A binder for this site on the small ribosomal subunit protein bS6, from the Patescibacteria group, faces a surface of mixed chemistry. Two phenylalanines, a serine and a glycine sit on helices among acidic and basic side chains, with a charged loop alongside. The problem is to cover the greasy parts without burying a charge that has no partner.

The target sequence: MAKEKWTYRLIFELDPSFKTEDCESVFDGIKFFGKGFGITFDKPESMGTKELAYEINGFNRAGFWVMRFLLDKKKSFDAFNVFLNREKKIIRYLILKI

The starting nanobody: QVQLVESGGGLVRTGGSLRLSCAASGSDAIILLAKWYRQAPGLQREWIATINVFGRAKYASSVEGRFTGSRENEETVYLYLNNLEPEDTAVYYCEVALLFGKGNYWGQGTQVTVSS

The two are predicted to dock like this:
Amino acid sequence: MAKEKWTYRLIFELDPSFKTEDCESVFDGIKFFGKGFGITFDKPESMGTKELAYEINGFNRAGFWVMRFLLDKKKSFDAFNVFLNREKKIIRYLILKI
Amino acid sequence: QVQLVESGGGLVRTGGSLRLSCAASGSDAIILLAKWYRQAPGLQREWIATINVFGRAKYASSVEGRFTGSRENEETVYLYLNNLEPEDTAVYYCEVALLFGKGNYWGQGTQVTVSS
Repeated sequence: MAKEKWTYRLIFELDPSFKTEDCESVFDGIKFFGKGFGITFDKPESMGTKELAYEINGFNRAGFWVMRFLLDKKKSFDAFNVFLNREKKIIRYLILKI
Repeated sequence: QVQLVESGGGLVRTGGSLRLSCAASGSDAIILLAKWYRQAPGLQREWIATINVFGRAKYASSVEGRFTGSRENEETVYLYLNNLEPEDTAVYYCEVALLFGKGNYWGQGTQVTVSS
């Protein structure tokens, strides 16, 4: 039987000028790092390019992406947050429990 | 500061083989995506191969079956050039994106010369 897990959404924002291959490399980095924690991500889904409520790191628009993942209830996000905060290609991110 | 070093070029006869190397120096560098290009005299730069962080590669049709990209470790990728022809003569470049890095890094290029 699988351990009790919760489903999450990782919502993250990328440079709106990124081409498909640039975005894919970021997805690969997220998957690569998450694998070290036993995290498996669903297929990335685009939410489109949106205006930001305020400028962030020189951006007033961003490409919005969602990746769903499962994580054991007992596990912490701390190391994953450190990775996400360190990745300069990510403008901003949010993790929501579903 | 990260430096990118290509090596392995040289002079080889038609039908010969070479191994090109692209290495990111500077502590804890991790190549997230590596692309190989070449530029022959008087021609535009041509994409020839891409290798991702998992070691999977894609190739331009002009080199598929003859060239093989591989990942040696986190900092180094190779491009194996087999069954070389005079038309493969070019300067070969790698361009990389690093994990945690912003923007891309280019090497200075390595010359490959194929004689008949």

Every structure and every effect on binding described here is a computer prediction, and none has been measured. Residues are numbered sequentially along each chain, without an antibody numbering scheme.

In the starting model, all three binding loops take part. CDR1 meets target Glu21 and Ser25, while Val53 and Phe54 of CDR2 gather around target Phe32. CDR3 reaches target Phe83 and Arg86 and runs along the loop from Glu87 to Lys89. Each mutant is made from, and compared with, the best design so far, called the parent.

## Mutant 1: two phenylalanines

The pair p.Phe54Tyr + p.Phe100Asn is predicted to destabilize the complex severely. In the parent, Phe54 rests against target Asp28, Lys31 and Phe32, and Phe100 against target Phe83, Arg86 and Glu87. Both changes add polarity where a nonpolar ring packs, which may be costly. The mutant cannot be placed reliably on the target, so its own contacts are unknown.

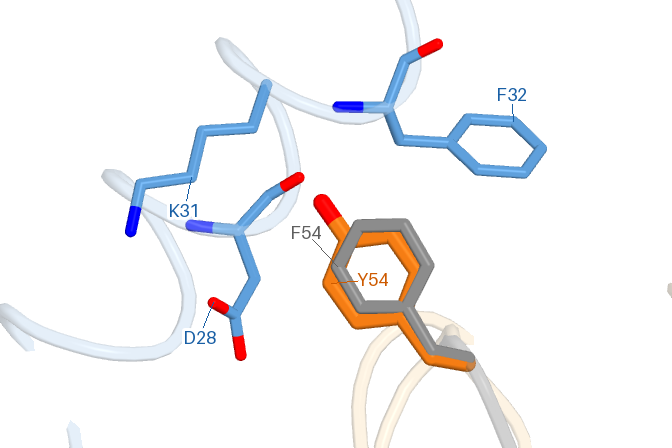
Binder p.Phe54Tyr on the parent's pose, with the old side chain gray, the new one orange, and target Asp28, Lys31 and Phe32 blue. The close-ups each come from a single predicted structure, whose polar contacts are dashed; some don't hold up in repeat predictions, and the text doesn't count them.

## Mutant 2: trading leucine and phenylalanine

With p.Leu33Phe + p.Phe54Leu, strong destabilization is again predicted. Binder Leu33 lies against target Glu21 and Ser25, where a ring might be crowded, while leucine at 54 offers target Phe32 no aromatic face. Keeping both positions hydrophobic appears insufficient, though either change could be responsible.

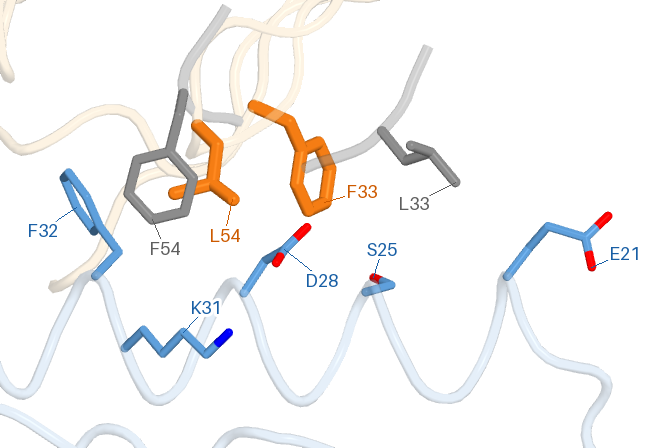
Binder p.Leu33Phe + p.Phe54Leu beside target Glu21, Ser25, Asp28, Lys31 and Phe32.

## Mutant 3: arginine and glutamine

Combining p.Leu32Arg + p.Phe100Gln is predicted to destabilize the complex greatly. Leu32 in CDR1 normally touches target Ser25. Arginine brings a long, charged side chain to that helix face, and glutamine replaces the CDR3 ring with a polar amide, so both plausibly sacrifice nonpolar packing.

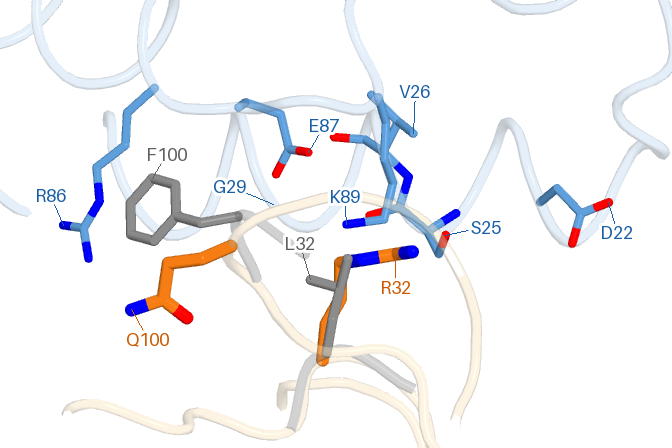
Binder p.Leu32Arg + p.Phe100Gln on the parent's pose, near target Ser25, Gly29, Arg86 and Glu87.

## Mutant 4: isoleucine and lysine

A large predicted destabilization follows p.Phe54Ile + p.Leu98Lys. The parent's Leu98, in CDR3, hydrogen-bonds to target Lys89 through its backbone. Lysine could keep that bond in principle, but adds positive charge near a basic residue. The loss of the ring at binder position 54 is another possible cause.

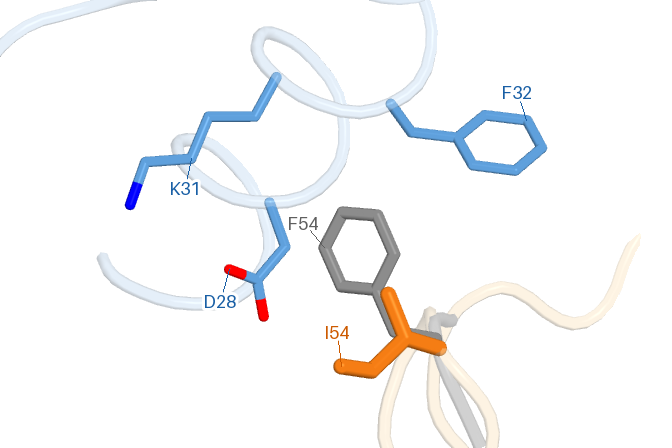
Binder p.Phe54Ile overlaid on the parent's pose, with target Asp28, Lys31 and Phe32.

## Mutant 5: isoleucine and glutamate

The changes p.Phe54Ile + p.Lys102Glu are predicted to destabilize the complex sharply. Binder Lys102 lies against target Lys88, so glutamate might seem a natural partner. No dependable pose emerges to show such a pairing. Sharing p.Phe54Ile with the previous mutant casts suspicion on that change without isolating it.

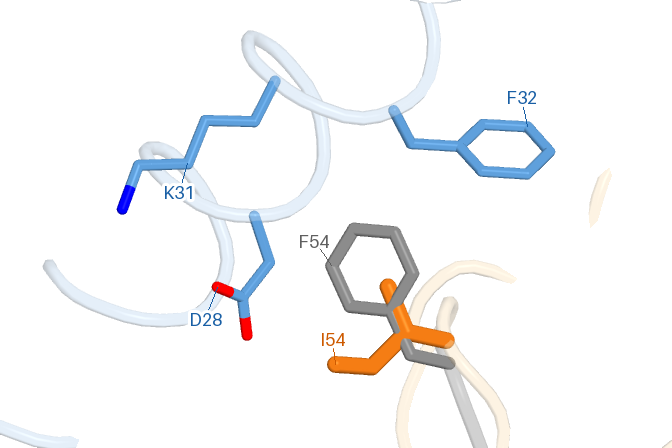
Target Asp28, Lys31 and Phe32 around binder p.Phe54Ile.

## Mutant 6: asparagine and tyrosine

For p.Thr50Asn + p.Phe100Tyr, the prediction is a heavily destabilized complex. Thr50 in CDR2 only grazes target Glu21, whereas binder Phe100 both packs against the target and makes a backbone hydrogen bond to its Glu87. Position 100 seems to have more to lose, but this pair cannot separate the effects.

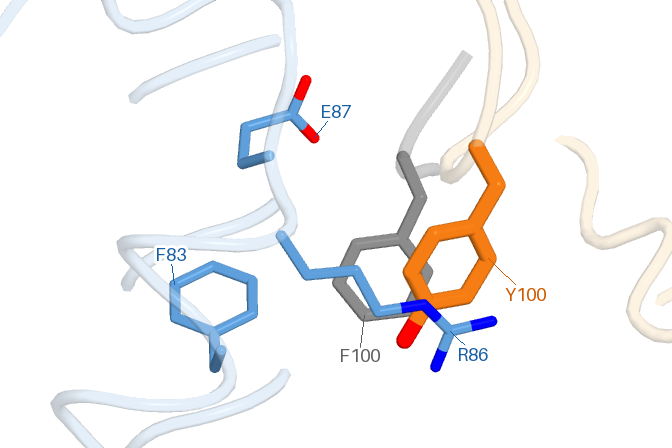
Binder p.Phe100Tyr on the parent's pose, beside target Phe83, Arg86 and Glu87.

## Mutant 7: acids in CDR1

Introducing p.Leu33Asp + p.Lys35Glu is predicted to destabilize the complex drastically. Both original side chains touch target Glu21, and Lys35 forms a salt bridge with it. The changes remove that positive partner and put two carboxylates near the target's own, making repulsion a likely explanation.

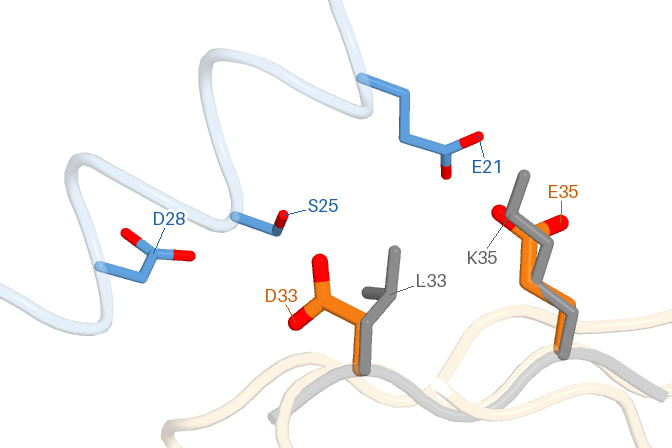
Binder p.Leu33Asp + p.Lys35Glu on the parent's pose, with target Glu21, Ser25 and Asp28.

## Mutant 8: proline in CDR2

On its own, p.Thr50Pro is predicted to be strongly destabilizing. The threonine's faint contact with target Glu21 does not explain so large an effect. Proline restricts the backbone and lacks an amide hydrogen, so it may distort the strand that supports CDR2.

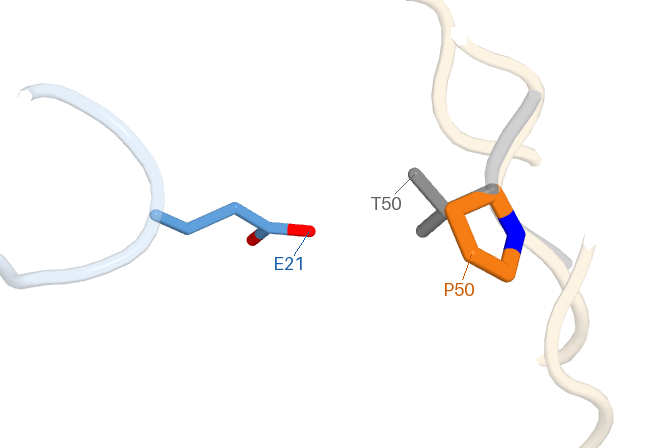
Binder p.Thr50Pro superimposed on the parent's pose, near target Glu21.

## Mutant 9: replacing two leucines

Together, p.Leu32Met + p.Leu98Phe are predicted to destabilize the complex by a wide margin. The parent's leucines meet target Ser25 and Lys89, respectively, the latter through the binder's backbone. Both replacements remain nonpolar, which suggests a problem of shape or loop conformation at one position or both.

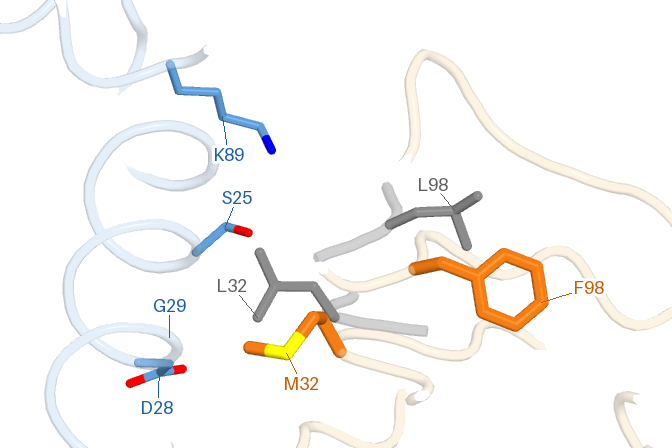
Binder p.Leu32Met + p.Leu98Phe with target Ser25, Asp28, Gly29 and Lys89.

## Mutant 10: glutamate and isoleucine

The complex is predicted to be greatly destabilized by p.Leu32Glu + p.Gly101Ile. Glutamate puts a charge where leucine touched target Ser25, on a helix already rich in acids. Binder Gly101 makes a backbone hydrogen bond to target Lys89, which a branched side chain might disturb. Neither explanation is tested separately.

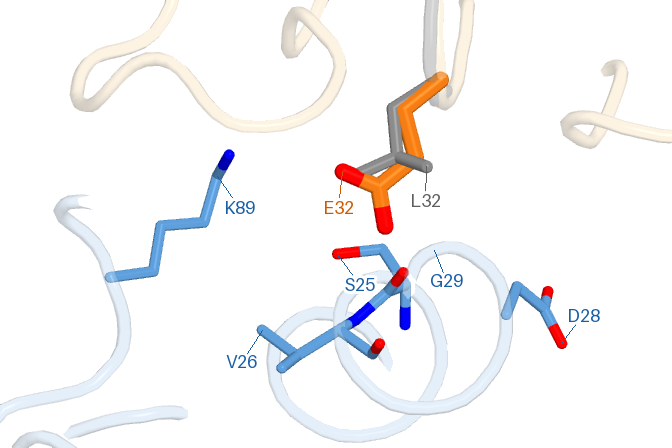
Binder p.Leu32Glu on the parent's pose, near target Ser25, Val26, Asp28, Gly29 and Lys89.

## Mutant 11: a hydroxyl at 100

Taken alone, p.Phe100Tyr is predicted to destabilize the complex severely, so it could account for mutant 6 too. Tyrosine keeps the ring that meets target Phe83 and Arg86 and adds only a hydroxyl. Perhaps the ring's tip has no spare room, or no hydrogen-bond partner.

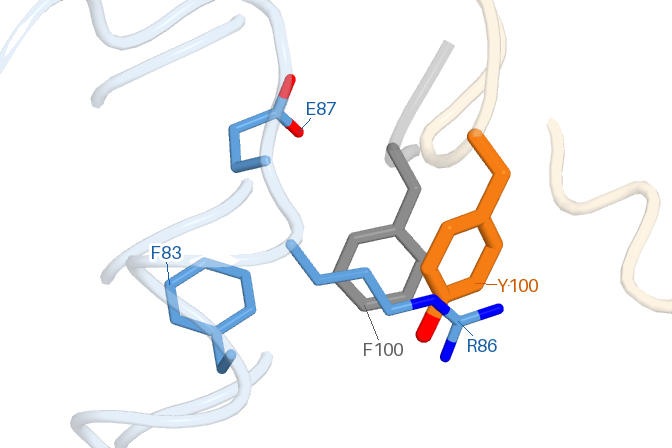
Target Phe83, Arg86 and Glu87 with binder p.Phe100Tyr placed on the parent's pose.

## Mutant 12: glutamate at 100

The change p.Phe100Glu also brings a large predicted destabilization. Although target Arg86 offers a potential salt bridge, glutamate gives up the aromatic contact with target Phe83 and brings negative charge toward Glu87. Nonpolar packing seems to matter more here than the chance to pair charges.

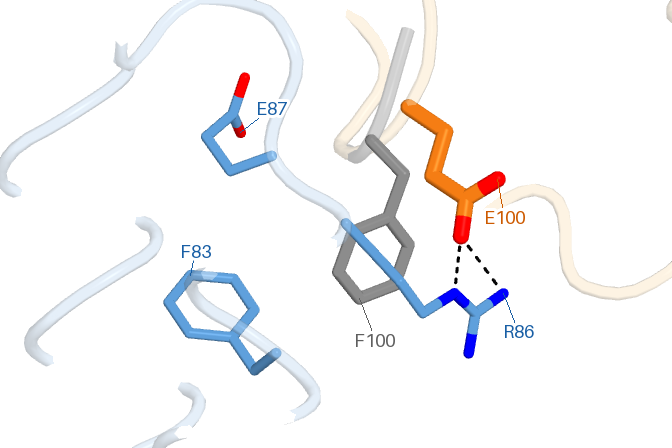
Binder p.Phe100Glu beside target Phe83, Arg86 and Glu87.

## Mutant 13: methionine at 99

The single change p.Leu99Met is predicted to stabilize the complex, and this mutant becomes the parent. Leu99 in CDR3 only brushes target Gly29, Phe83, Glu87 and Lys89, whereas methionine settles against Phe83. Its longer, unbranched side chain probably reaches the ring more easily, and its polarizable sulfur suits an aromatic neighbor.

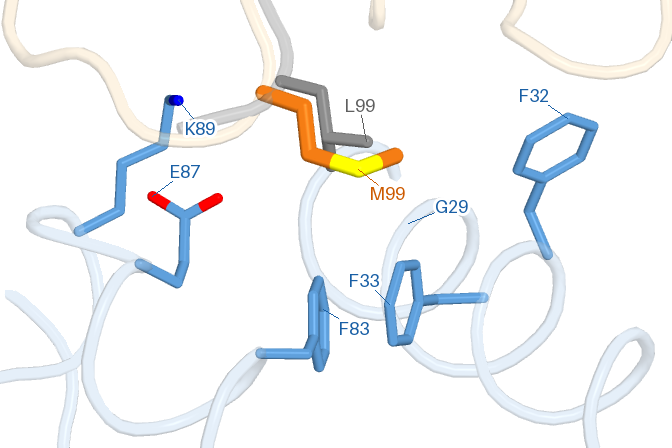
Binder p.Leu99Met among target Gly29, Phe32, Phe33, Phe83, Glu87 and Lys89.

## Mutant 14: tyrosine at 32

Added to the Met99 parent, p.Leu32Tyr is predicted to destabilize the complex strongly. This isolates binder position 32, previously changed only in pairs. No trustworthy pose is available, but a large, rigid ring with a polar tip may fit poorly where leucine meets target Ser25.

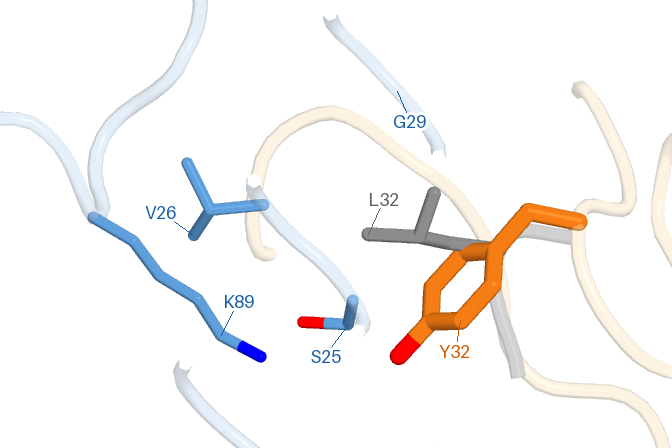
Binder p.Leu32Tyr near target Ser25, Val26, Gly29 and Lys89.

## Mutant 15: larger side chains in CDR3

The pair p.Ala97Ile + p.Gly101Phe is predicted to stabilize the complex, and both changes join Met99 in the new parent. Ala97 has no consistent target contact, but isoleucine reaches target Ser25. Phe101 retains glycine's backbone hydrogen bond to target Lys89, so that bond does not require glycine.

Elsewhere, binder framework residue Glu74 gains contact with target Phe32, while packing is lost between binder Leu33 and target Ser25, and between binder Phe100 and target Glu87. Filling space beside Ser25 is a plausible benefit, but neither change can take sole credit.

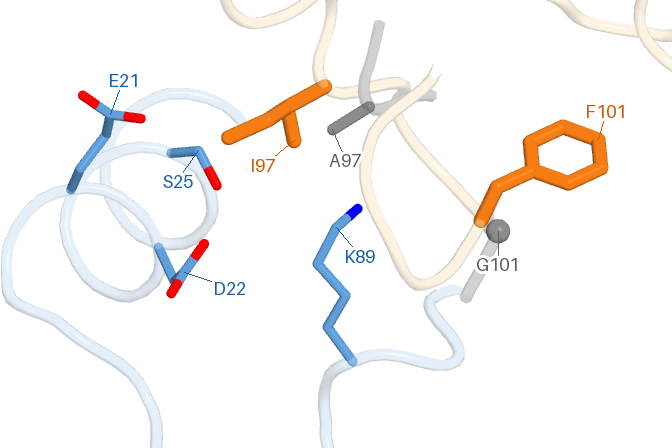
Binder p.Ala97Ile + p.Gly101Phe with target Glu21, Asp22, Ser25 and Lys89.

## Mutant 16: neighbors in CDR1

Severe destabilization is predicted for p.Leu32Pro + p.Leu33Met. In the current parent, Leu32 touches target Ser25 and Leu33 touches target Glu21. Proline could bend CDR1 away from these contacts, although methionine's different shape may also contribute.

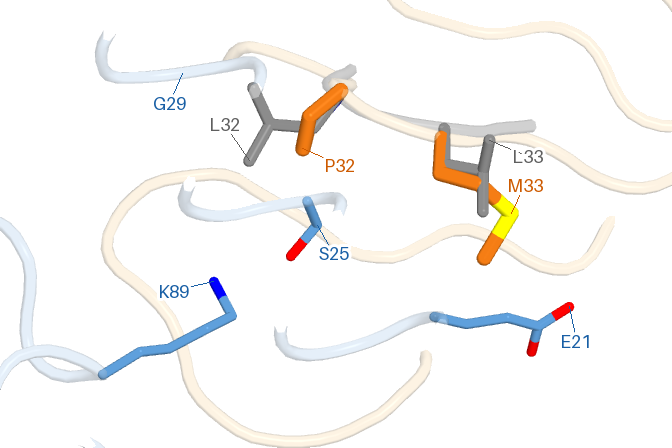
Binder p.Leu32Pro + p.Leu33Met near target Glu21, Ser25, Gly29 and Lys89.

## Mutant 17: arginine at 102

With p.Lys102Arg, predicted stability is essentially unchanged, and the parent keeps its lysine. Arginine preserves the packing against target Lys88 and adds a hydrogen bond to that residue's backbone. The new bond may do little more than replace one made with water.

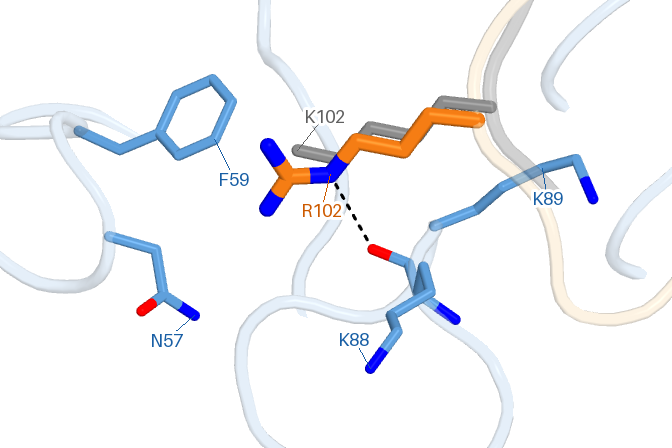
Binder p.Lys102Arg beside target Asn57, Phe59, Lys88 and Lys89.

## Mutant 18: aspartate at 100

The change p.Phe100Asp is predicted to destabilize the complex greatly. A short, charged side chain is unlikely to replace the ring's packing against target Phe83 and Arg86. As with glutamate, the nearby arginine apparently cannot compensate.

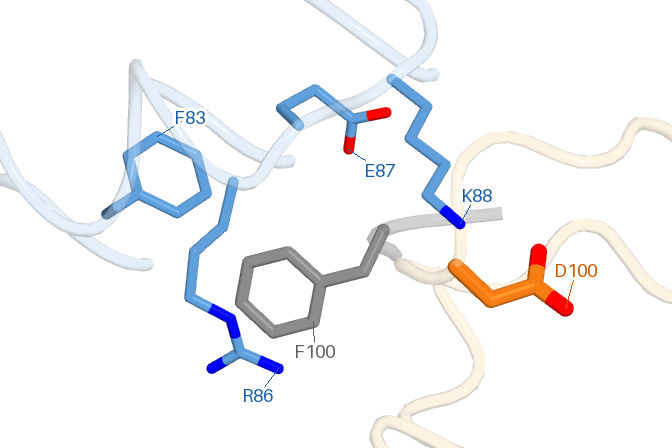
Binder p.Phe100Asp on the parent's pose, with target Phe83, Arg86, Glu87 and Lys88.

## Mutant 19: threonine at 97

Making p.Ile97Thr is predicted to destabilize the complex, though less drastically than the other losses. Isoleucine sits against target Ser25, while the smaller, more polar threonine only skims Ser25 and Lys89. This supports the idea that nonpolar bulk at binder position 97 is useful.

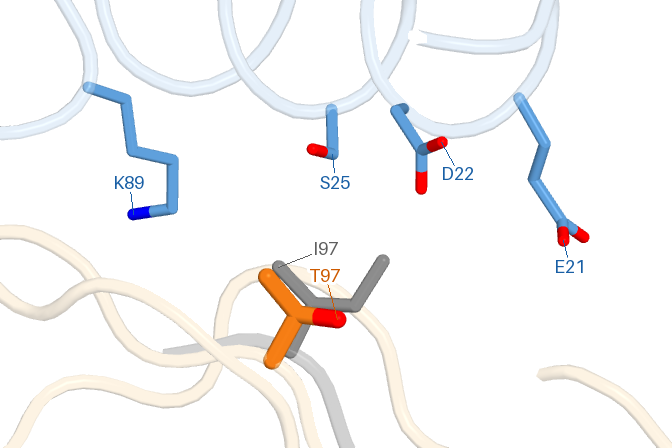
Binder p.Ile97Thr near target Glu21, Asp22, Ser25 and Lys89.

## What the target favors

The best design is mutant 15, carrying p.Ala97Ile + p.Leu99Met + p.Gly101Phe. Its interface is modelled with confidence, and its complex is predicted to be far more stable than the starting one.

Its sequence: QVQLVESGGGLVRTGGSLRLSCAASGSDAIILLAKWYRQAPGLQREWIATINVFGRAKYASSVEGRFTGSRENEETVYLYLNNLEPEDTAVYYCEVILMFFKGNYWGQGTQVTVSS

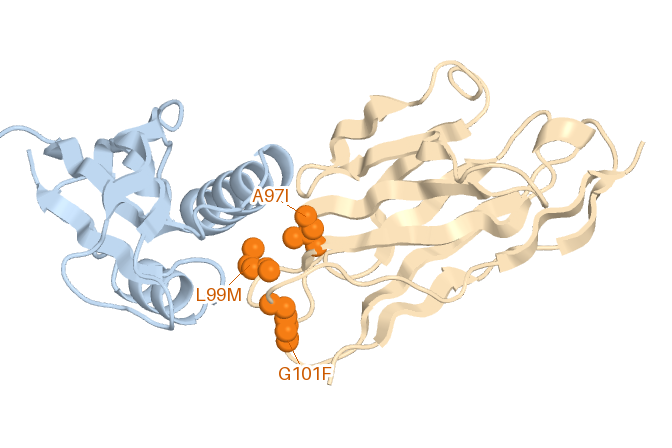
The final complex, with the target pale blue, the binder pale orange, and the side chains that differ from the start as orange spheres.

The predictions favor a CDR3 that combines nonpolar packing with backbone hydrogen bonds. Ile97 supplies bulk against target Ser25, flexible Met99 reaches target Phe83 and, in the final model, Gly29, and Phe100 covers target Phe83 and Arg86. The binder's backbone holds target Lys89 at positions 98 and 101, and Glu87 at position 100. Lysine and arginine serve about equally at binder position 102.

Around this center, the favored design keeps leucines at 32 and 33 against the target helix, and Val53 and Phe54 against target Phe32. Opposite charges pair binder Lys35 with target Glu21 and, in the final model, the binder's own Asp28 with target Arg86. The case for binder Leu33, Lys35 and Phe54 rests on contacts and paired changes, and that for binder Asp28 and Val53 on contacts alone.

The predictions argue most directly against an acid or even an added hydroxyl at binder position 100, tyrosine at 32, proline at 50 and threonine at 97. Acids facing target Glu21 also look unfavorable. They favor keeping the established rings and salt bridges while fitting nonpolar side chains into places where CDR3 makes little contact.